Designing a minibinder against the RNA polymerase subunit Rpo6

How do you cover a greasy patch of helix while also satisfying the charges around its rim? That was the problem posed by this site on Rpo6, a DNA-directed RNA polymerase subunit from the TACK group of archaea. Glycine and alanines lay among larger hydrophobic side chains, bordered by arginines, lysines and acidic residues.

Target sequence: MGWGFKLITSEKTITGPPRLTRFEKARIIGARALQISLGAPILIETPENVSHPIDIAKLELEKGFLPITIRRKLPDGSYVDIAIQDLVQAEKEG

Starting binder sequence: DPYYKLEIEITRDGPKIKIKIKIKFEVDDVRVKMNVNIYIDLKGDDVTVKIDIKFIARDVNGGEEAEDQ

Folding the sequences together gives this model.
Amino acid sequence: MGWGFKLITSEKTITGPPRLTRFEKARIIGARALQISLGAPILIETPENVSHPIDIAKLELEKGFLPITIRRKLPDGSYVDIAIQDLVQAEKEG
Amino acid sequence: DPYYKLEIEITRDGPKIKIKIKIKFEVDDVRVKMNVNIYIDLKGDDVTVKIDIKFIARDVNGGEEAEDQ
């Protein structure tokens, strides 16, 4: 088995559920809507009927194009930061 | 829609700018209220920025789901 080599090759391990929770999703949408309202560039092609920052943020998250990390608290009281791309990758492998 | 709002208020007092943002929405039965205060001070060549965010989220179905067993 090549498990030791995978640890050396920077294999990413997802701490906690292998997908966004409902509360994590809500936090991401709020944070992104804020960025968009302050003039951040939009990361997707949007349909003409999608122009509100909240709706744009929801669509960007659905498509997985957000450069945002989430923070999860471990049982020992420490924290880990997880990039959304890593959660999207883990869901595909599941 | 009472849970779908984005409001921005900007005030300026000399070199000081305050931006207040209120965001409300609902996704997957989670209701969000987000209040942001941004304080910008344009004194001289220096720009300082302070950001305060209050984020509140709750499950709209928690109590009623327990009753609907």

The binder laid four strands across the target's helices, and its F25 rested on the target's A26, I29, G30 and I54. Each mutant was made from the template, meaning the best design so far. All structures and outcomes here came from prediction, and none was measured.

1. F25Q with F55W ranked far worse than the starting design. The binder's F25 had covered the hydrophobic centre of the site while F55 lay against the target's R27, and the mutant could not be placed reliably. A polar glutamine probably suited that centre poorly, although the bulkier tryptophan may have contributed.

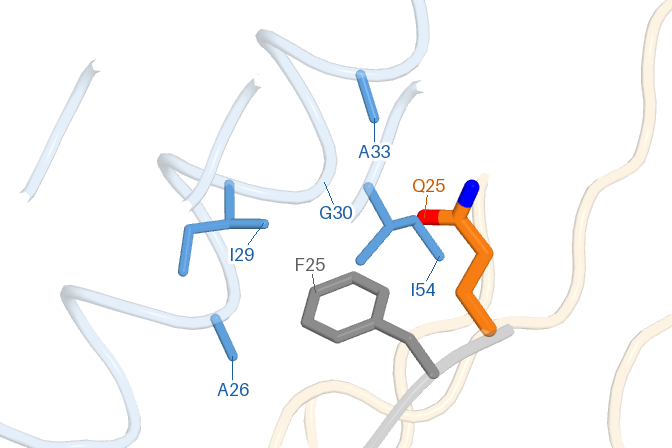
F25Q, with the old side chain in gray, the new one in orange, and target residues A26, I29, G30, A33 and I54 in blue. The close-ups each come from a single predicted structure, whose polar contacts are dashed; the text counts only contacts that most of the models share.

2. L6R, F55Y and D59F together were predicted to be severely damaging. The binder's L6 had touched the target's S37, H52 and P53, F55 had met R27, and D59 had formed a salt bridge with R22. No dependable binding mode emerged, perhaps because a charge had entered a packed position while an existing charge pair was removed.

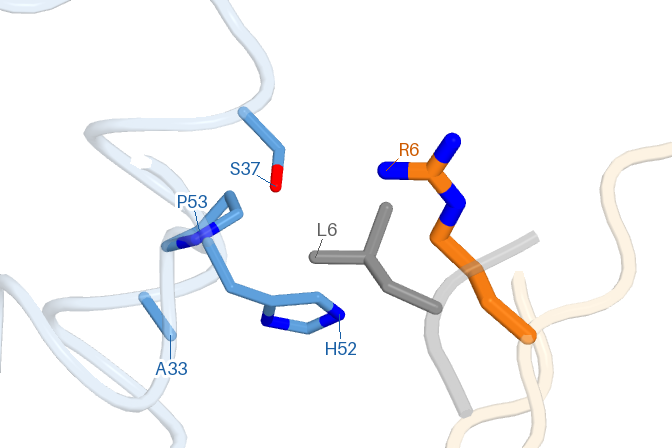
L6R beside target residues A33, S37, H52 and P53.

3. Y4R and K5S ranked better, and the mutant became the template. In the binder's opening loop, tyrosine had hydrogen-bonded to the target's H52 and D55. Arginine kept the packing against H52, I54 and D55 and made a salt bridge with D55, a plausible source of the gain. Position 5 only grazed the target's I54 before and after, but its contribution was not isolated.

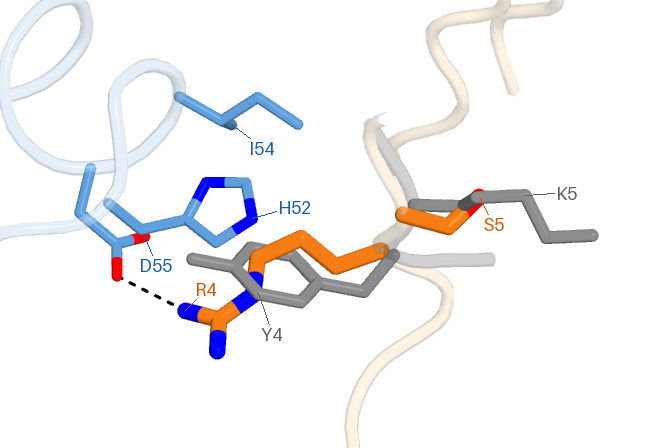
Y4R and K5S with target residues H52, I54 and D55.

4. The reversal R4Y, paired with A66V, ranked about the same, so the template stayed. Tyrosine replaced the salt bridge to the target's D55 with a hydrogen bond, while position 66 in the binder's tail made no lasting contact. Elsewhere the binder gained packing on the target's A26 and lost a hydrogen bond to K58. The salt bridge therefore seemed dispensable in this setting.

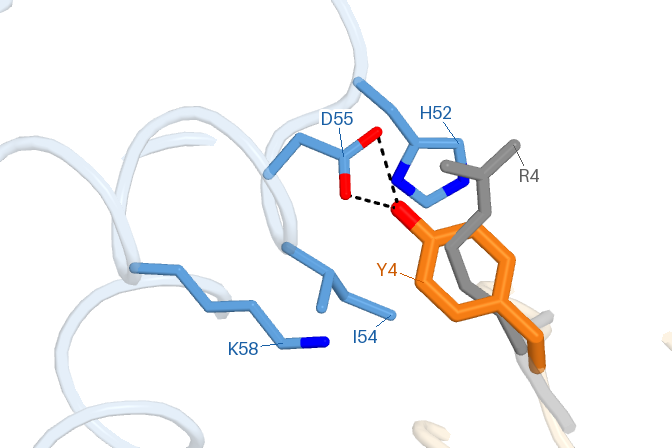
R4Y near target residues H52, I54, D55 and K58.

5. Combining R4F, L6V and D29N gave a far worse ranking. Phenylalanine could offer the target's D55 neither a charge nor a hydrogen bond, and valine may have been too short to reach S37 and P53 as leucine had. The binder's D29 had only brushed the target's R22. The mutant's placement was too uncertain to check these ideas.

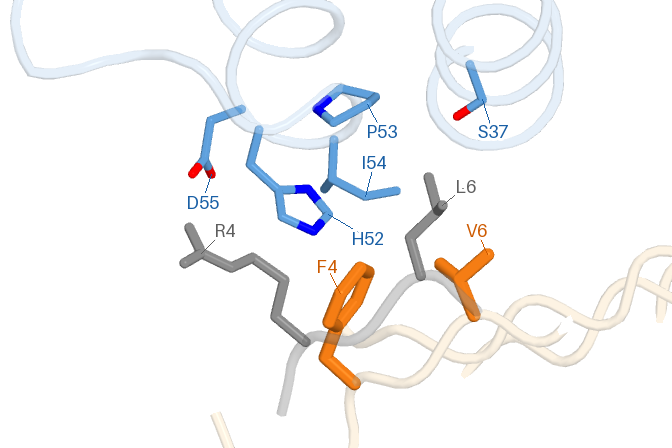
R4F and L6V with target residues S37, H52, P53, I54 and D55.

6. I8K, A66L and E67H were predicted to be advantageous, and all were carried forward. On the first strand, isoleucine had hardly reached the target's S37, whereas lysine hydrogen-bonded to its backbone. A long side chain ending in an amine suits an exposed carbonyl, which may explain the gain. Neither tail mutation made a persistent contact in this model, though either could have helped.

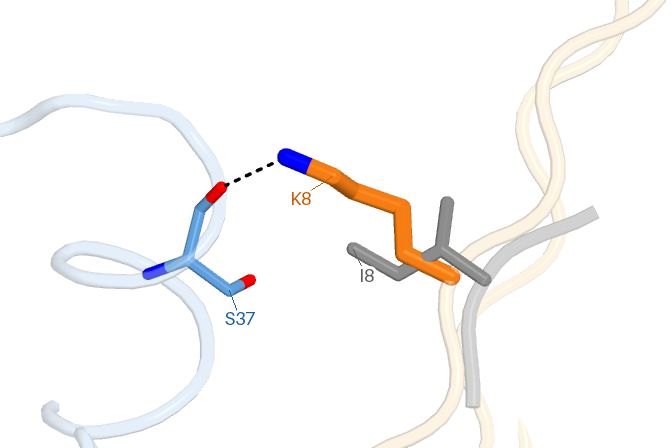
I8K beside target residue S37.

7. D41V and D68P were predicted to be tolerated, leaving the ranking about level and the template unchanged. Position 41 on the third strand and position 68 in the tail had no stable contact with the target before or after, consistent with the lack of effect.

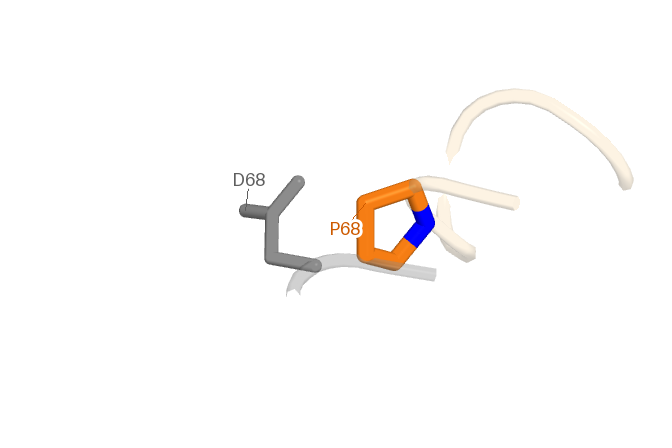
D68P, with no target residue close enough to be drawn.

8. The mutant carrying K8N, V36M and D59E ranked worse. Asparagine lost the hydrogen bond to the target's S37. Methionine extended its position's packing from the target's L34 to L38 as well, and glutamate kept the salt bridge to R22 while leaning on R22 and F23. The added packing apparently did not offset the losses, which included the binder's R4 no longer packing against the target's D55.

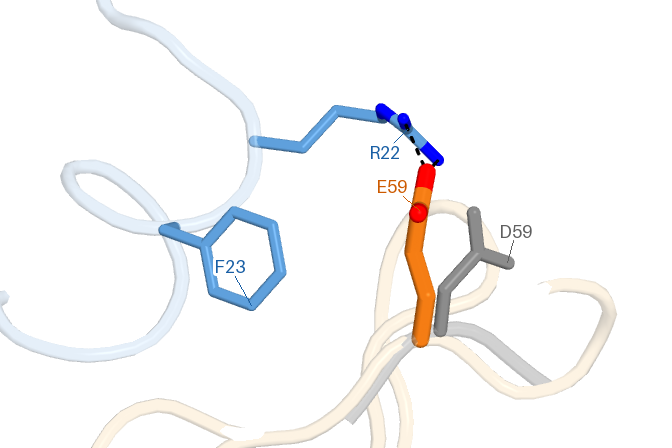
D59E with target residues R22 and F23.

9. L6S, I21V and A57S ranked far worse. Serine at position 6 gave up leucine's packing against the target's S37 and P53, valine kept L34 but lost L38, and serine at 57 still met F23. The binder's R4 also lost packing on the target's I54 and D55, suggesting that shrinking L6 loosened that whole corner.

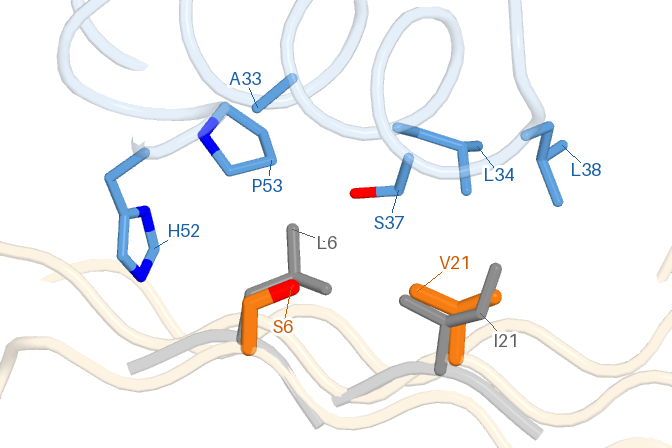
L6S and I21V among target residues A33, L34, S37, L38, H52 and P53.

10. For D29Y, V30E and D59L, the prediction was severe damage. The binder's V30 had rested on the target's R22 and F23, with D59 pairing with R22 and D29 just skimming it. No trustworthy complex was found. Putting a charge against the aromatic ring while removing the arginine's established partner was a likely cause.

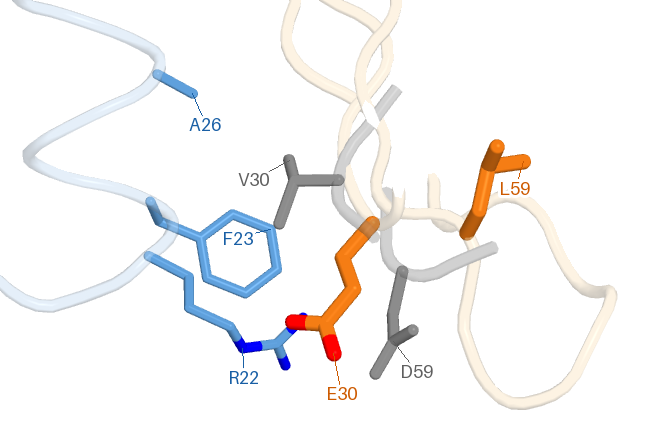
V30E and D59L, laid onto the earlier design's pose, with target residues R22, F23 and A26.

11. I23Y, V30G and I38D ranked far below the template. The binder's I23 had packed against the target's L34 and I54, V30 against R22 and F23, and I38 against L38. These hydrophobic contacts received a bulky ring, no side chain and a charge, respectively. Any of them could explain why the mutant had no convincing position on the target.

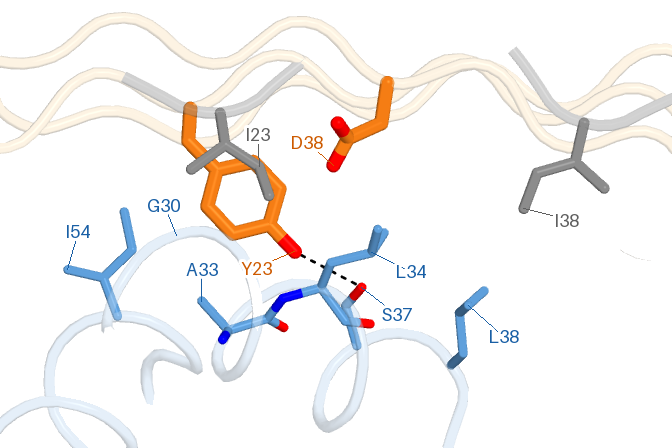
I23Y and I38D with target residues G30, A33, L34, S37, L38 and I54.

12. I21V, K24D and D68P ranked better and entered the template. On the second strand, valine held the target's L34 but let go of L38, and position 24 still only grazed I54. Proline made no lasting contact, and the binder's M34 lost its packing on the target's L34. The contacts did not explain this gain, but it made I21V an unlikely sole culprit in mutant 9.

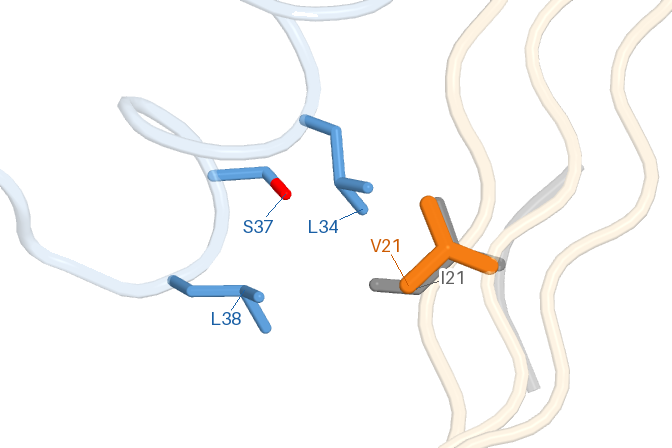
I21V beside target residues L34, S37 and L38.

13. R4Y, this time with L66I and Q69N, was predicted to be damaging. Tyrosine again traded the salt bridge to the target's D55 for a hydrogen bond, and the binder's E26 lost its backbone hydrogen bond to the target's K58. In the tail, I66 reached the target's F23 while position 69 lost faint contacts with E24 and R27. Since mutant 4 had tolerated R4Y, the cost probably depended on the accompanying mutations or the newer template.

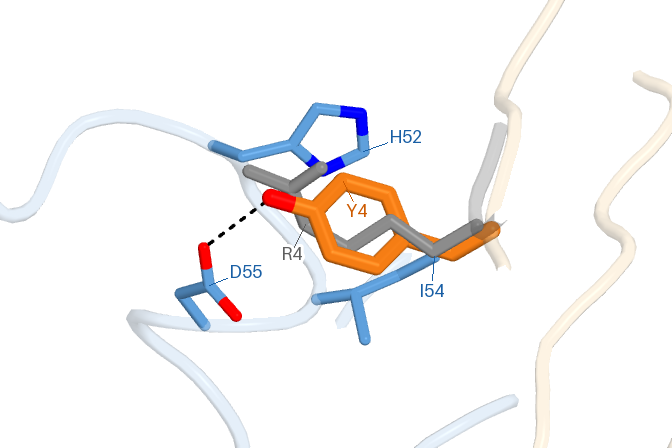
R4Y with target residues H52, I54 and D55.

14. With K8E, F25Y and D28H, the design ranked far worse. Glutamate could not donate lysine's hydrogen bond to the target's S37, and tyrosine brought a hydroxyl to the hydrophobic centre. Histidine replaced an aspartate that had contacted the target's R22 and formed a salt bridge with K25. Each was a plausible liability, and the modelled complex was too uncertain to separate them.

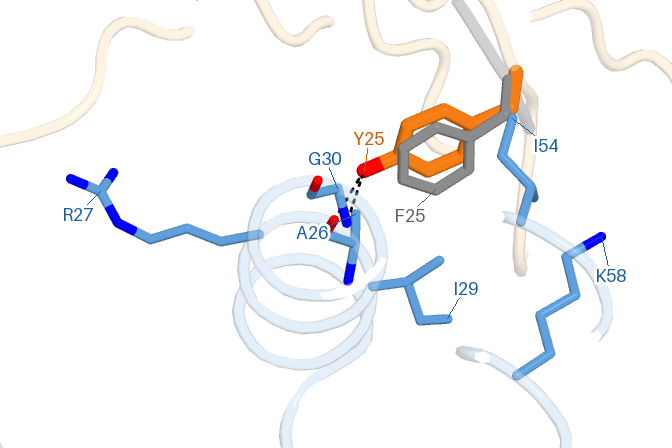
F25Y among target residues A26, R27, I29, G30, I54 and K58.

15. L6T, K8Y and Q69R were predicted to be strongly damaging. Threonine lost leucine's packing against the target's A33, S37 and P53, and tyrosine lost the hydrogen bond to S37. Position 69 stayed marginal, and the binder's E26 lost its bond to the target's K58. As in mutant 9, a looser first strand seemed the likeliest explanation.

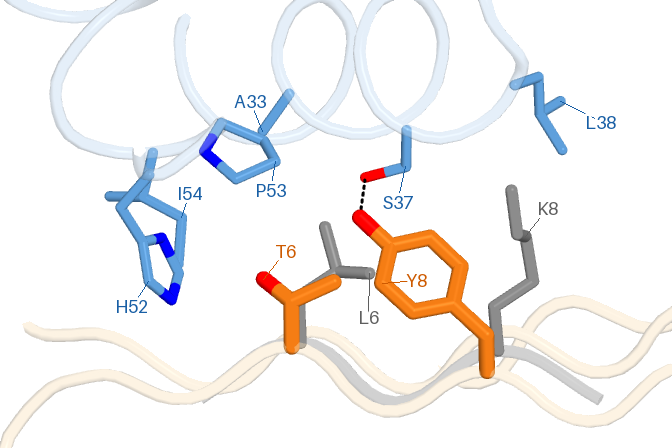
L6T and K8Y with target residues A33, S37, L38, H52, P53 and I54.

16. R4N, L66V and H67E ranked worse. The short, neutral asparagine kept contact with the target's I54 but lost H52 and the salt bridge to D55. The binder's H67, which in this template lay against the target's F23, lost that contact as glutamate, and V66 scarcely reached the ring. Both ends of the interface may thus have suffered.

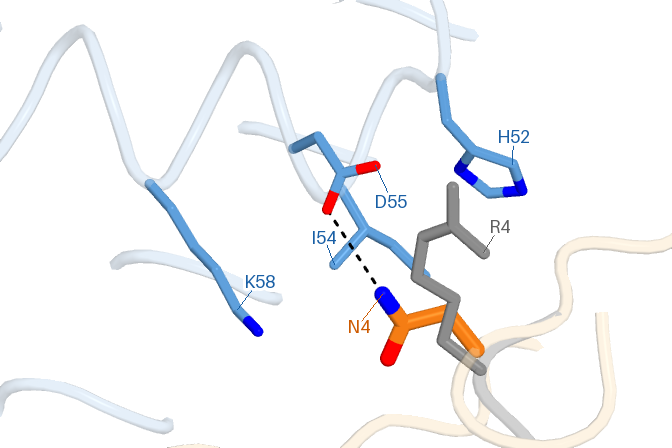
R4N near target residues H52, I54, D55 and K58.

17. K33R, L66I and H67T left the ranking essentially unchanged and were not kept. Position 33 had no steady partner on the target in either form. Threonine lost histidine's contact with the target's F23, but isoleucine picked it up, suggesting that either tail position could cover the ring.

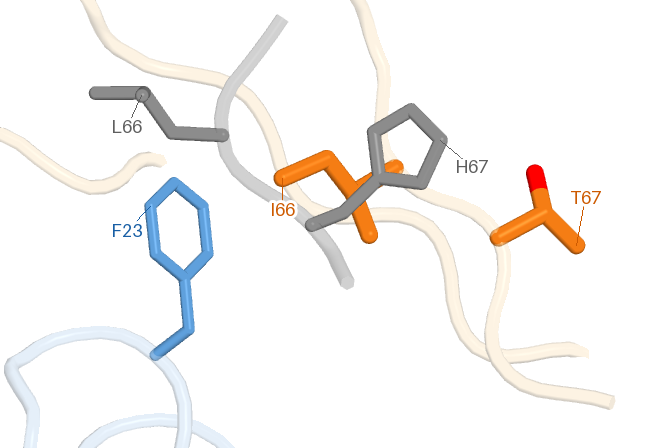
L66I and H67T beside target residue F23, with the old binder laid onto the new pose.

The best design overall was mutant 12, which carried Y4R, K5S, I8K, I21V, K24D, A66L, E67H and D68P. It ranked far better than the start, and its interface was predicted with confidence.

Final binder sequence: DPYRSLEKEITRDGPKIKIKVKIDFEVDDVRVKMNVNIYIDLKGDDVTVKIDIKFIARDVNGGEELHPQ

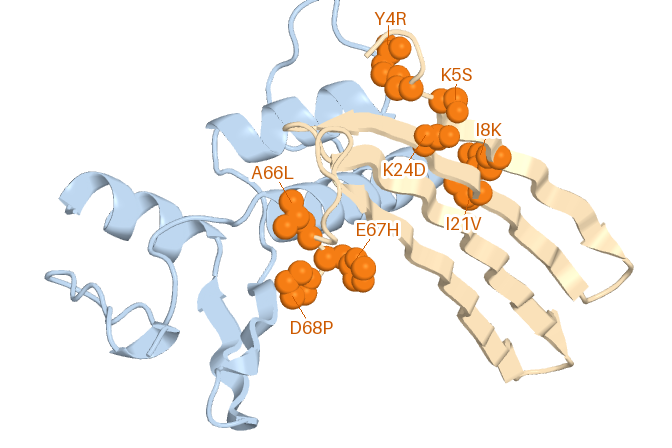
The final complex, with the target in pale blue, the binder in pale orange, and side chains that differ from the start as orange spheres.

The predictions favored a hydrophobic sheet face, with the binder's I23, F25, V27 and V30 covering the target's F23, A26, I29, G30, L34 and I54. They also favored leucine at binder position 6, against the target's A33, S37 and P53, since every mutant that replaced it ranked far worse. Valine sufficed at position 21.

At the rim, they favored complementary polar groups: binder R4 for target D55, binder K8 for the backbone of target S37, and binder D28 and D59 for target K25 and R22. The tail was more forgiving, with H67 or I66 able to cover the target's F23. Because mutations always came in groups, these individual preferences remained inferences. The changes to avoid appeared to be adding polar or charged groups to the hydrophobic face, shortening L6, and removing the partners of the rim's charges.